Client: What are the two sequences?

Consultant: The target, a glycosyltransferase family 2 protein from Eubacteriales, or possibly one domain of it: MKPLISVIVPIYKVEKYLAICVDSLLRQSYGNLEVILVDDGSPDECPAICDKYQNKDNRIKVIHKKNGGLSDARNVGLDIAQGEYVAFVDSDDFVDEDYIYKLYNALQQNRTSIAVCGSNMCDSG

The starting binder, a nanobody numbered sequentially along its chain: QVQLQESGGGLVQAGGSLRLSCAASGNSFILLYVGWYRQAPGKEREFVAAITWSDITFYADSVKGRFTISRDNAKNTVYLQMNSLKPEDTAVYYCASLAGRYWGQGTQVTVSS

Client: Where does it sit?

Consultant: On a mostly helical surface that includes target A19, I20, D23, S24, L26, R27, I49, K52, Y53 and K56, bordered by loop residues K16, F94 to E97, C122 and D123. All structures and binding effects here are computed, not measured. Each mutant is compared with the template, meaning the best design so far, and swaps always name binder residues.

Client: What does I56→A/A99→R do?

Consultant: I56 in CDR2 rests against target K52 and Y53, while A99 in CDR3 grazes target K16 and I20. Predicted affinity falls sharply, and no reliable pose emerges. Alanine probably gives up hydrophobic contact, and arginine may be repelled by target K16, but either could be responsible.

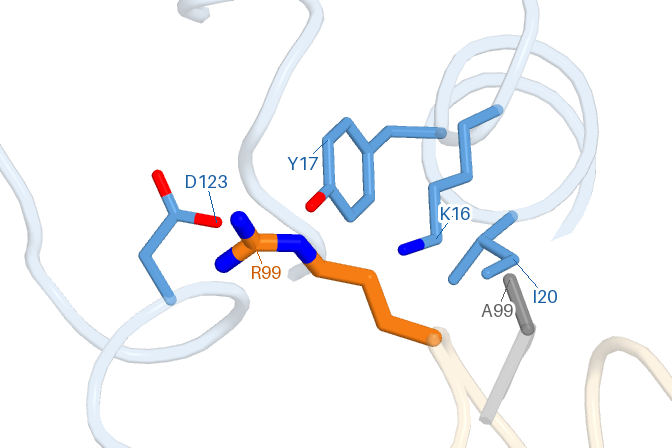
A99→R laid onto the template's pose near target K16 and I20, with the old side chain gray, the new one orange and target residues blue. Each close-up shows one of several predicted models, with close polar atoms joined by dashes; the description keeps to bonds found in a majority of the models.

Client: How about D55→S/L98→Y?

Consultant: D55 in CDR2 just brushes target K56, and L98 in CDR3 lies on target I20 and F94. There is a large fall in predicted affinity, with the binder's placement uncertain. Tyrosine may be too bulky for that hydrophobic patch, or the lost negative charge may matter.

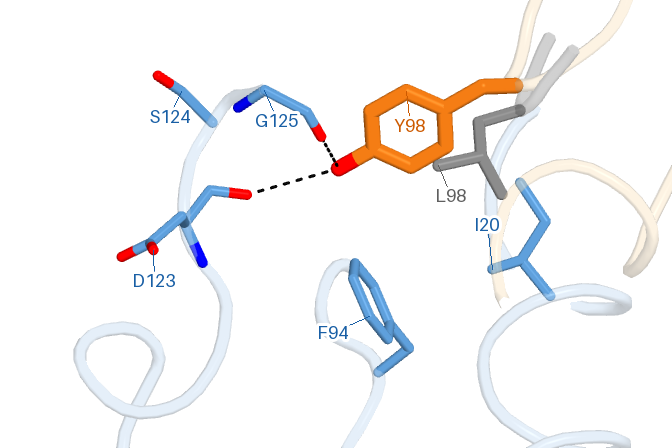
L98→Y beside target I20 and F94.

Client: And S28→Y/F29→W, in CDR1?

Consultant: The backbone of S28 hydrogen-bonds to target R27, and F29 leans on target F94. Predicted affinity falls. Y28 lies against target R27 and E97 and hydrogen-bonds to the backbone of V95 and E97, while W29 keeps the F94 contact. However, binder L32 loses touch with R27, so the larger rings may gain peripheral contacts at the center's expense.

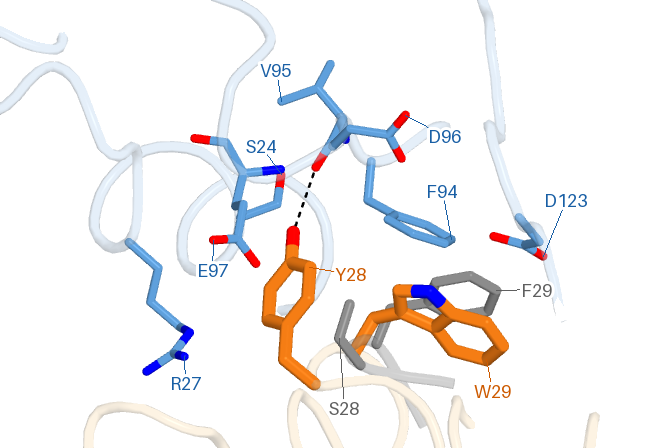
S28→Y/F29→W with target R27, F94, V95 and E97.

Client: What happens with F29→L/I56→Q?

Consultant: These replace the ring on target F94 and the isoleucine on target K52 and Y53. Predicted affinity falls steeply, leaving no trustworthy pose. Polar glutamine may be a poor partner for the tyrosine ring and the lysine's carbon chain, though L29 could share the blame.

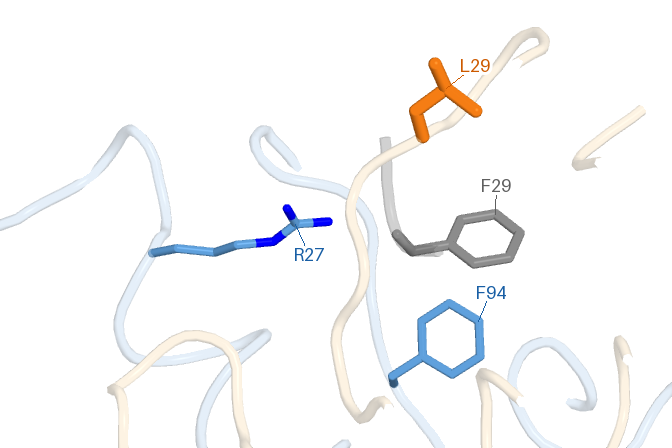
F29→L laid onto the template's pose by target R27 and F94.

Client: What about F29→Y/L32→Q?

Consultant: F29 meets target F94, and L32, also in CDR1, nestles among target I20, D23, S24, R27 and F94. The mutant's predicted affinity falls a long way, and its pose is unsettled. Burying a polar amide in leucine's central position is a plausible cost.

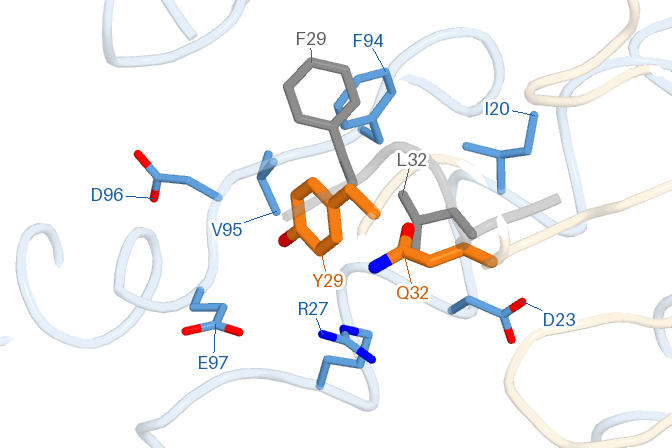
F29→Y/L32→Q among target I20, D23, R27 and F94.

Client: Suppose it is F29→W/L32→S?

Consultant: The same contacts are involved: F29 on target F94, and L32 between that residue and the target helix. Predicted affinity falls heavily, without a dependable pose. W29 gave a milder fall with L32 intact, which suggests that small, polar serine leaves the center poorly filled.

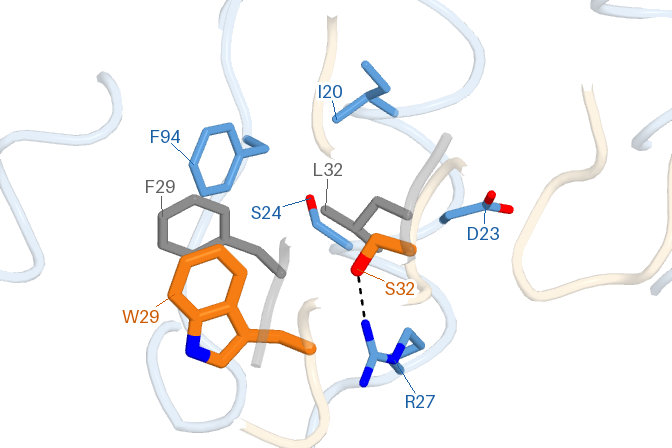
F29→W/L32→S near target I20, S24, R27 and F94.

Client: How does F29→Y/Y33→K fare?

Consultant: F29 contacts target F94, while Y33 in CDR1 covers target A19 and I20. Predicted affinity falls sharply. Y29 lies on target R27, F94 and D96, hydrogen-bonding to D96 and the backbone of E97. K33 keeps I20 and bonds to the backbone of target K16, but leaves A19. The new bonds don't explain the fall; a positive charge on this nonpolar patch might.

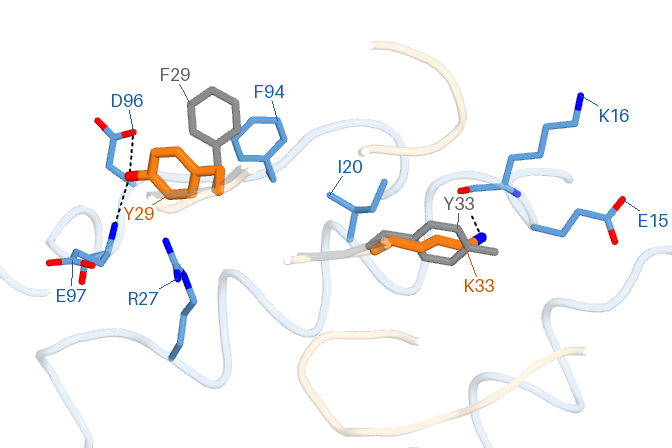
F29→Y/Y33→K with target K16, I20, F94, D96 and E97.

Client: And S28→Y/F29→L?

Consultant: S28 has its backbone bond to target R27, and F29 sits on target F94. The fall in predicted affinity is large, and the pose is in doubt. Y28 did less badly alongside W29, so leucine appears to suit position 29 less than tryptophan, at least with that neighbor.

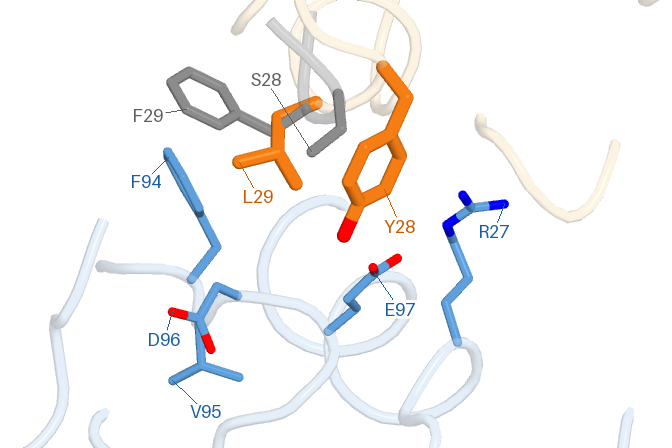
S28→Y/F29→L facing target R27, F94 and E97.

Client: What does F29→N/L31→G give?

Consultant: F29 rests on target F94, whereas L31 in CDR1 has no lasting target contact. Predicted affinity rises, and this mutant becomes the template. N29 still touches F94 and adds hydrogen bonds to target R27 and D96, while binder F58 gains contact with target A19. A compact amide, able to donate and accept hydrogen bonds, seems well matched to those charged neighbors. G31 makes no steady contact but may help the loop adjust.

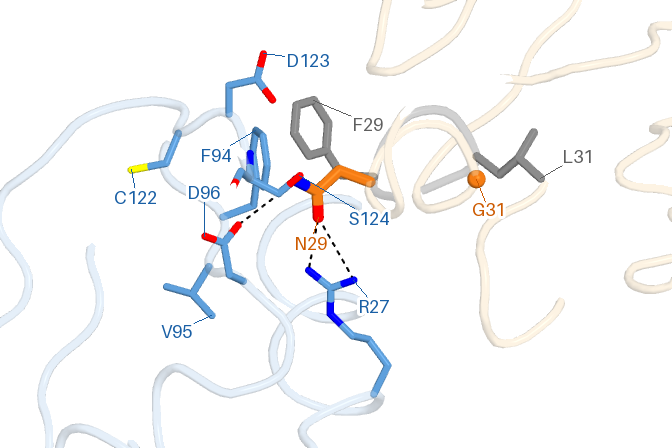
F29→N/L31→G near target R27, F94 and D96.

Client: What about T52→A/T57→E, in CDR2?

Consultant: In the current template, binder T52 hydrogen-bonds to target D23, and the backbone of binder T57 bonds to target K52. Predicted affinity rises, so both swaps are carried forward. Those bonds disappear: A52 only skims target A19, D23 and Y53, and E57 skims target K52. Binder S54 gains a hydrogen bond to target Y53, while binder I56 loses contact with target K56. The contacts don't clearly explain the gain, though glutamate may favor the nearby lysines.

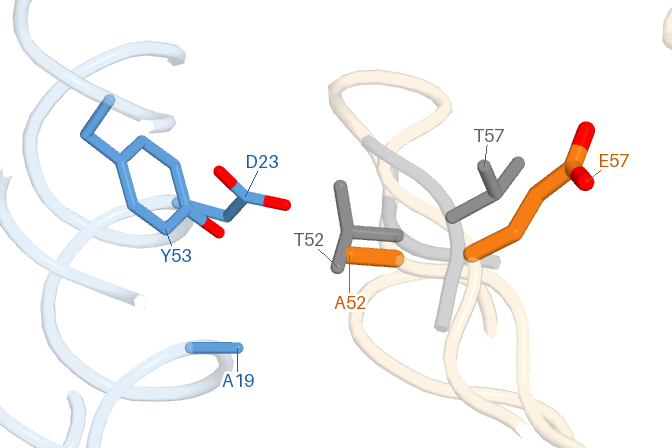
T52→A/T57→E with target A19, D23 and Y53.

Client: How about Y33→F/L98→R?

Consultant: Y33 lies over target A19 and I20, and L98 meets target F94. Predicted affinity falls far, with no convincing pose. Phenylalanine removes only a hydroxyl, so the charged arginine on a hydrophobic patch is the likelier cause, though that is untested alone.

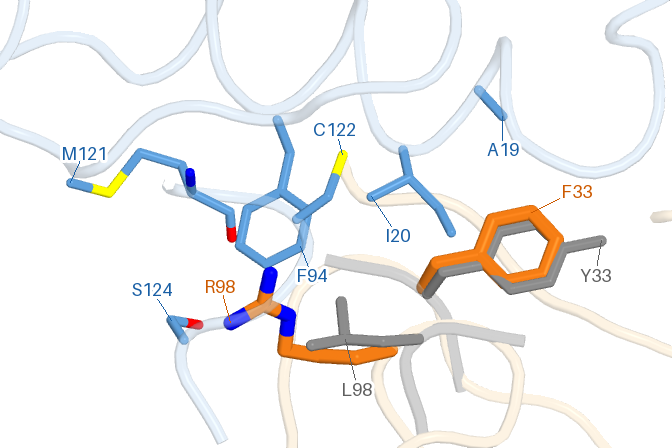
Y33→F/L98→R laid onto the template's pose near target A19, I20 and F94.

Client: And S28→E/Y33→L?

Consultant: S28 bonds through its backbone to target R27, and Y33 spans target A19 and I20. Here predicted affinity rises, giving a new template. E28 keeps the R27 bond and adds one to the backbone of target E97, despite sitting close to the like charges of D96 and E97. L33 touches just I20. The added bond or a neater aliphatic fit may help, but their effects can't be separated.

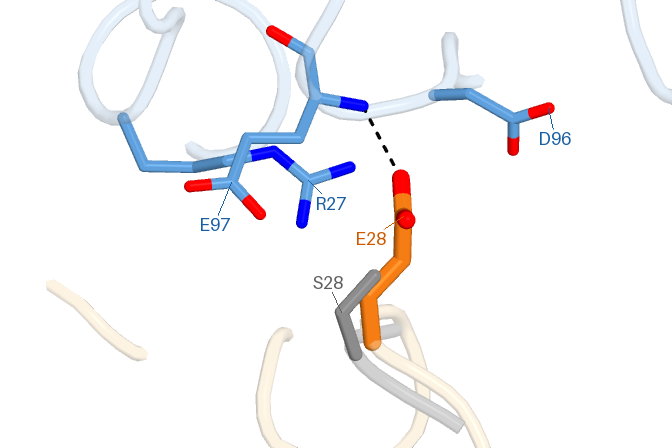
S28→E beside target R27, D96 and E97.

Client: What happens with I56→K/R101→S?

Consultant: I56 sits on target K52 and Y53, and R101 in CDR3 lies against target D123. Predicted affinity falls steeply, and the binder cannot be placed reliably. The mutant puts a positive charge near target lysines and removes one near an aspartate, both plausibly unfavorable.

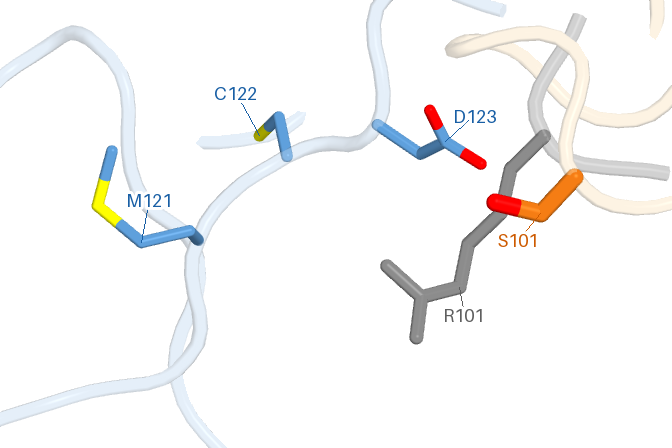
R101→S laid onto the template's pose by target C122 and D123.

Client: What of L33→I/D55→N?

Consultant: L33 contacts target I20, and D55 grazes target K56. A large fall in predicted affinity follows, with an uncertain pose. Although both swaps are conservative, isoleucine branches closer to the backbone and asparagine lacks the charge, so either shape or electrostatics could be responsible.

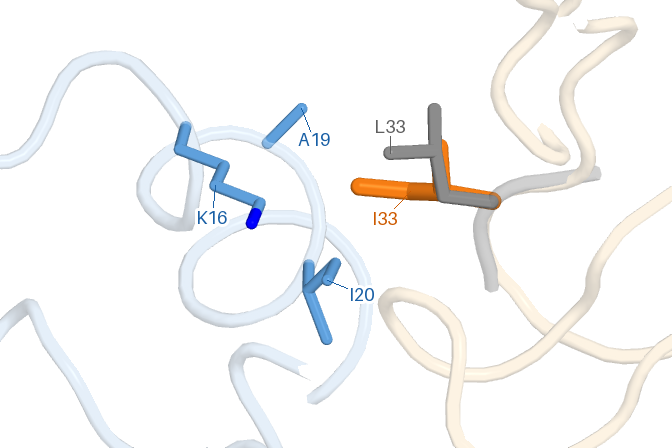
L33→I laid onto the template's pose near target A19 and I20.

Client: And L33→W/G100→H?

Consultant: L33 touches target I20, while G100 in CDR3 has no persistent target contact. Predicted affinity falls sharply, and no pose is well supported. Tyrosine was accommodated at 33, but tryptophan may be too large; replacing glycine could also distort CDR3.

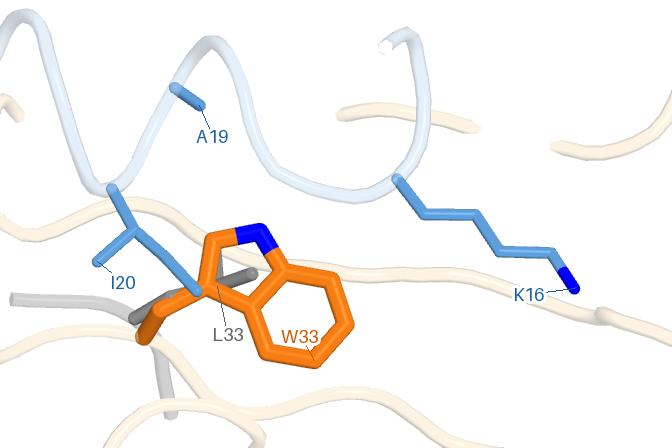
L33→W next to target K16, A19 and I20.

Client: How does N29→W/L98→Y do?

Consultant: N29 hydrogen-bonds to target R27 and D96 and touches F94, and L98 rests on target I20 and F94. Predicted affinity falls by a wide margin, with the pose unresolved. Tryptophan cannot reproduce the amide's bonding, and two larger rings may crowd F94.

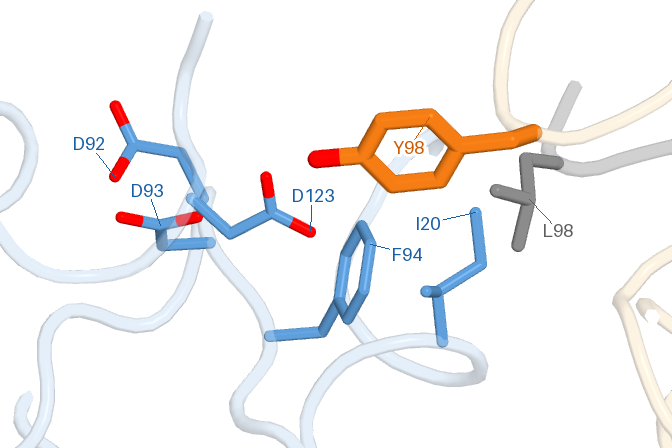
L98→Y with target I20, F94 and D123.

Client: What about S54→Y/L98→I?

Consultant: S54 in CDR2 hydrogen-bonds to target D23 through both backbone and side chain, while L98 covers target I20 and F94. Predicted affinity falls heavily, and the placement is unreliable. Tyrosine's hydroxyl probably sits too far out to replace serine's, and isoleucine may fit differently from leucine.

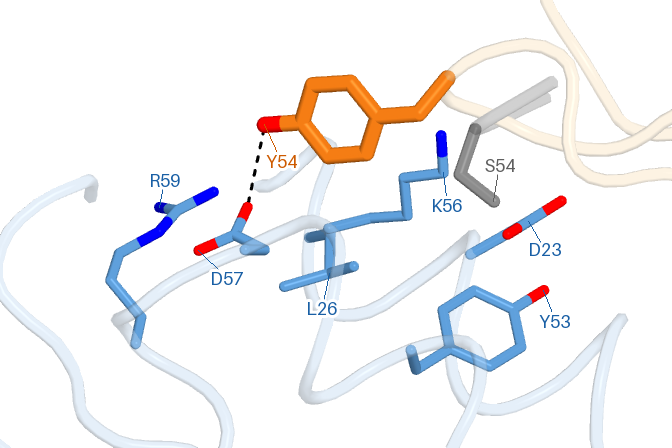
S54→Y near target D23, L26, Y53 and K56.

Client: And L32→R/D55→E?

Consultant: L32 fills the space among target I20, D23, S24, R27 and F94, and D55 brushes target K56. Again predicted affinity falls far, without a credible pose. Glutamate preserves the charge at 55, so suspicion rests more on arginine, long and charged in a snug spot beside target R27.

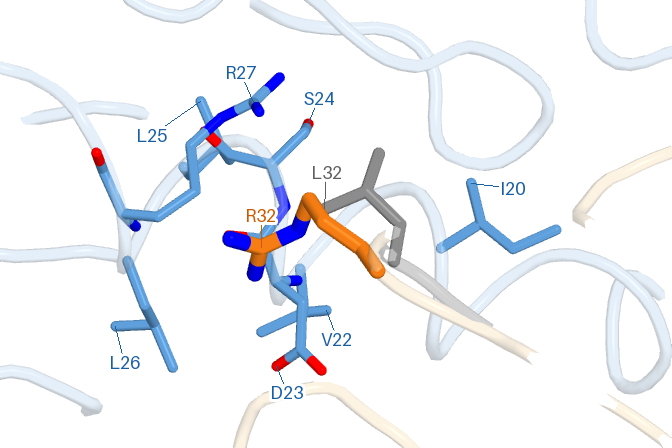
L32→R laid onto the template's pose among target I20, D23, S24 and R27.

Client: What does D55→Y/R101→W do?

Consultant: D55 lies at the edge of target K56, and R101 contacts target D123. Predicted affinity falls sharply, and the pose remains doubtful. Each swap trades a charge that complements its target neighbor for a bulky ring, which may explain the loss.

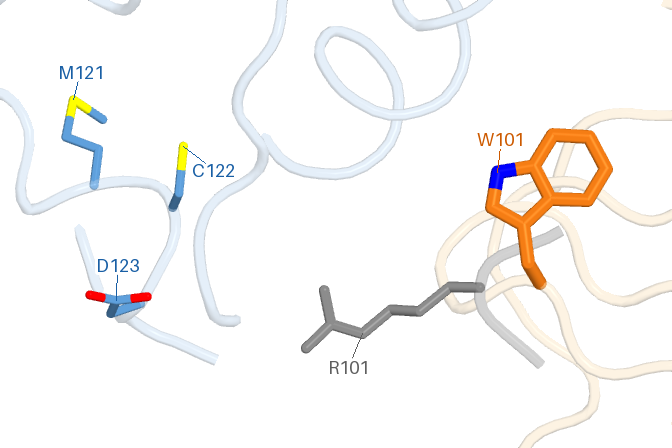
R101→W beside target M121, C122 and D123.

Client: Which design is best overall?

Consultant: The one carrying S28→E/F29→N/L31→G/Y33→L/T52→A/T57→E. Its predicted affinity is far above that of the start, and its interface is modelled with confidence.

Its sequence: QVQLQESGGGLVQAGGSLRLSCAASGNENIGLLVGWYRQAPGKEREFVAAIAWSDIEFYADSVKGRFTISRDNAKNTVYLQMNSLKPEDTAVYYCASLAGRYWGQGTQVTVSS

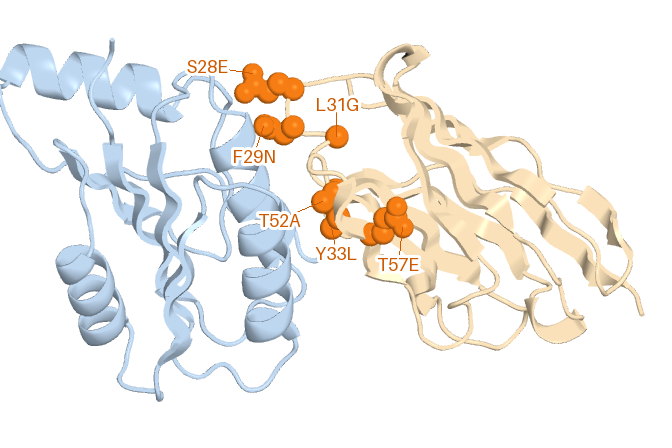
The final complex, with the target pale blue, the binder pale orange and side chains that differ from the start as orange spheres.

Client: So what does this target want from a binder?

Consultant: The predictions favor a hydrophobic center, with binder L32, L33 and L98 gathered around target I20 and F94. At the charged rim they favor a compact amide at binder 29, bonding to target R27 and D96, and accept glutamate at 28.

In CDR2, they favor keeping binder S54 bonded to target D23, binder I56 on target K52 and Y53, and F58 on target A19 and I49. Binder W53, never varied, lies along target D23, L26 and R27. Binder D55 near target K56 and R101 on target D123 also look worth keeping.

They disfavor polar or charged side chains at binder 32, 56 and 98, lysine at 33, and added bulk at 54 or 98. Because every swap came with a partner, these preferences remain inferences, and extra hydrogen bonds alone do not ensure higher predicted affinity.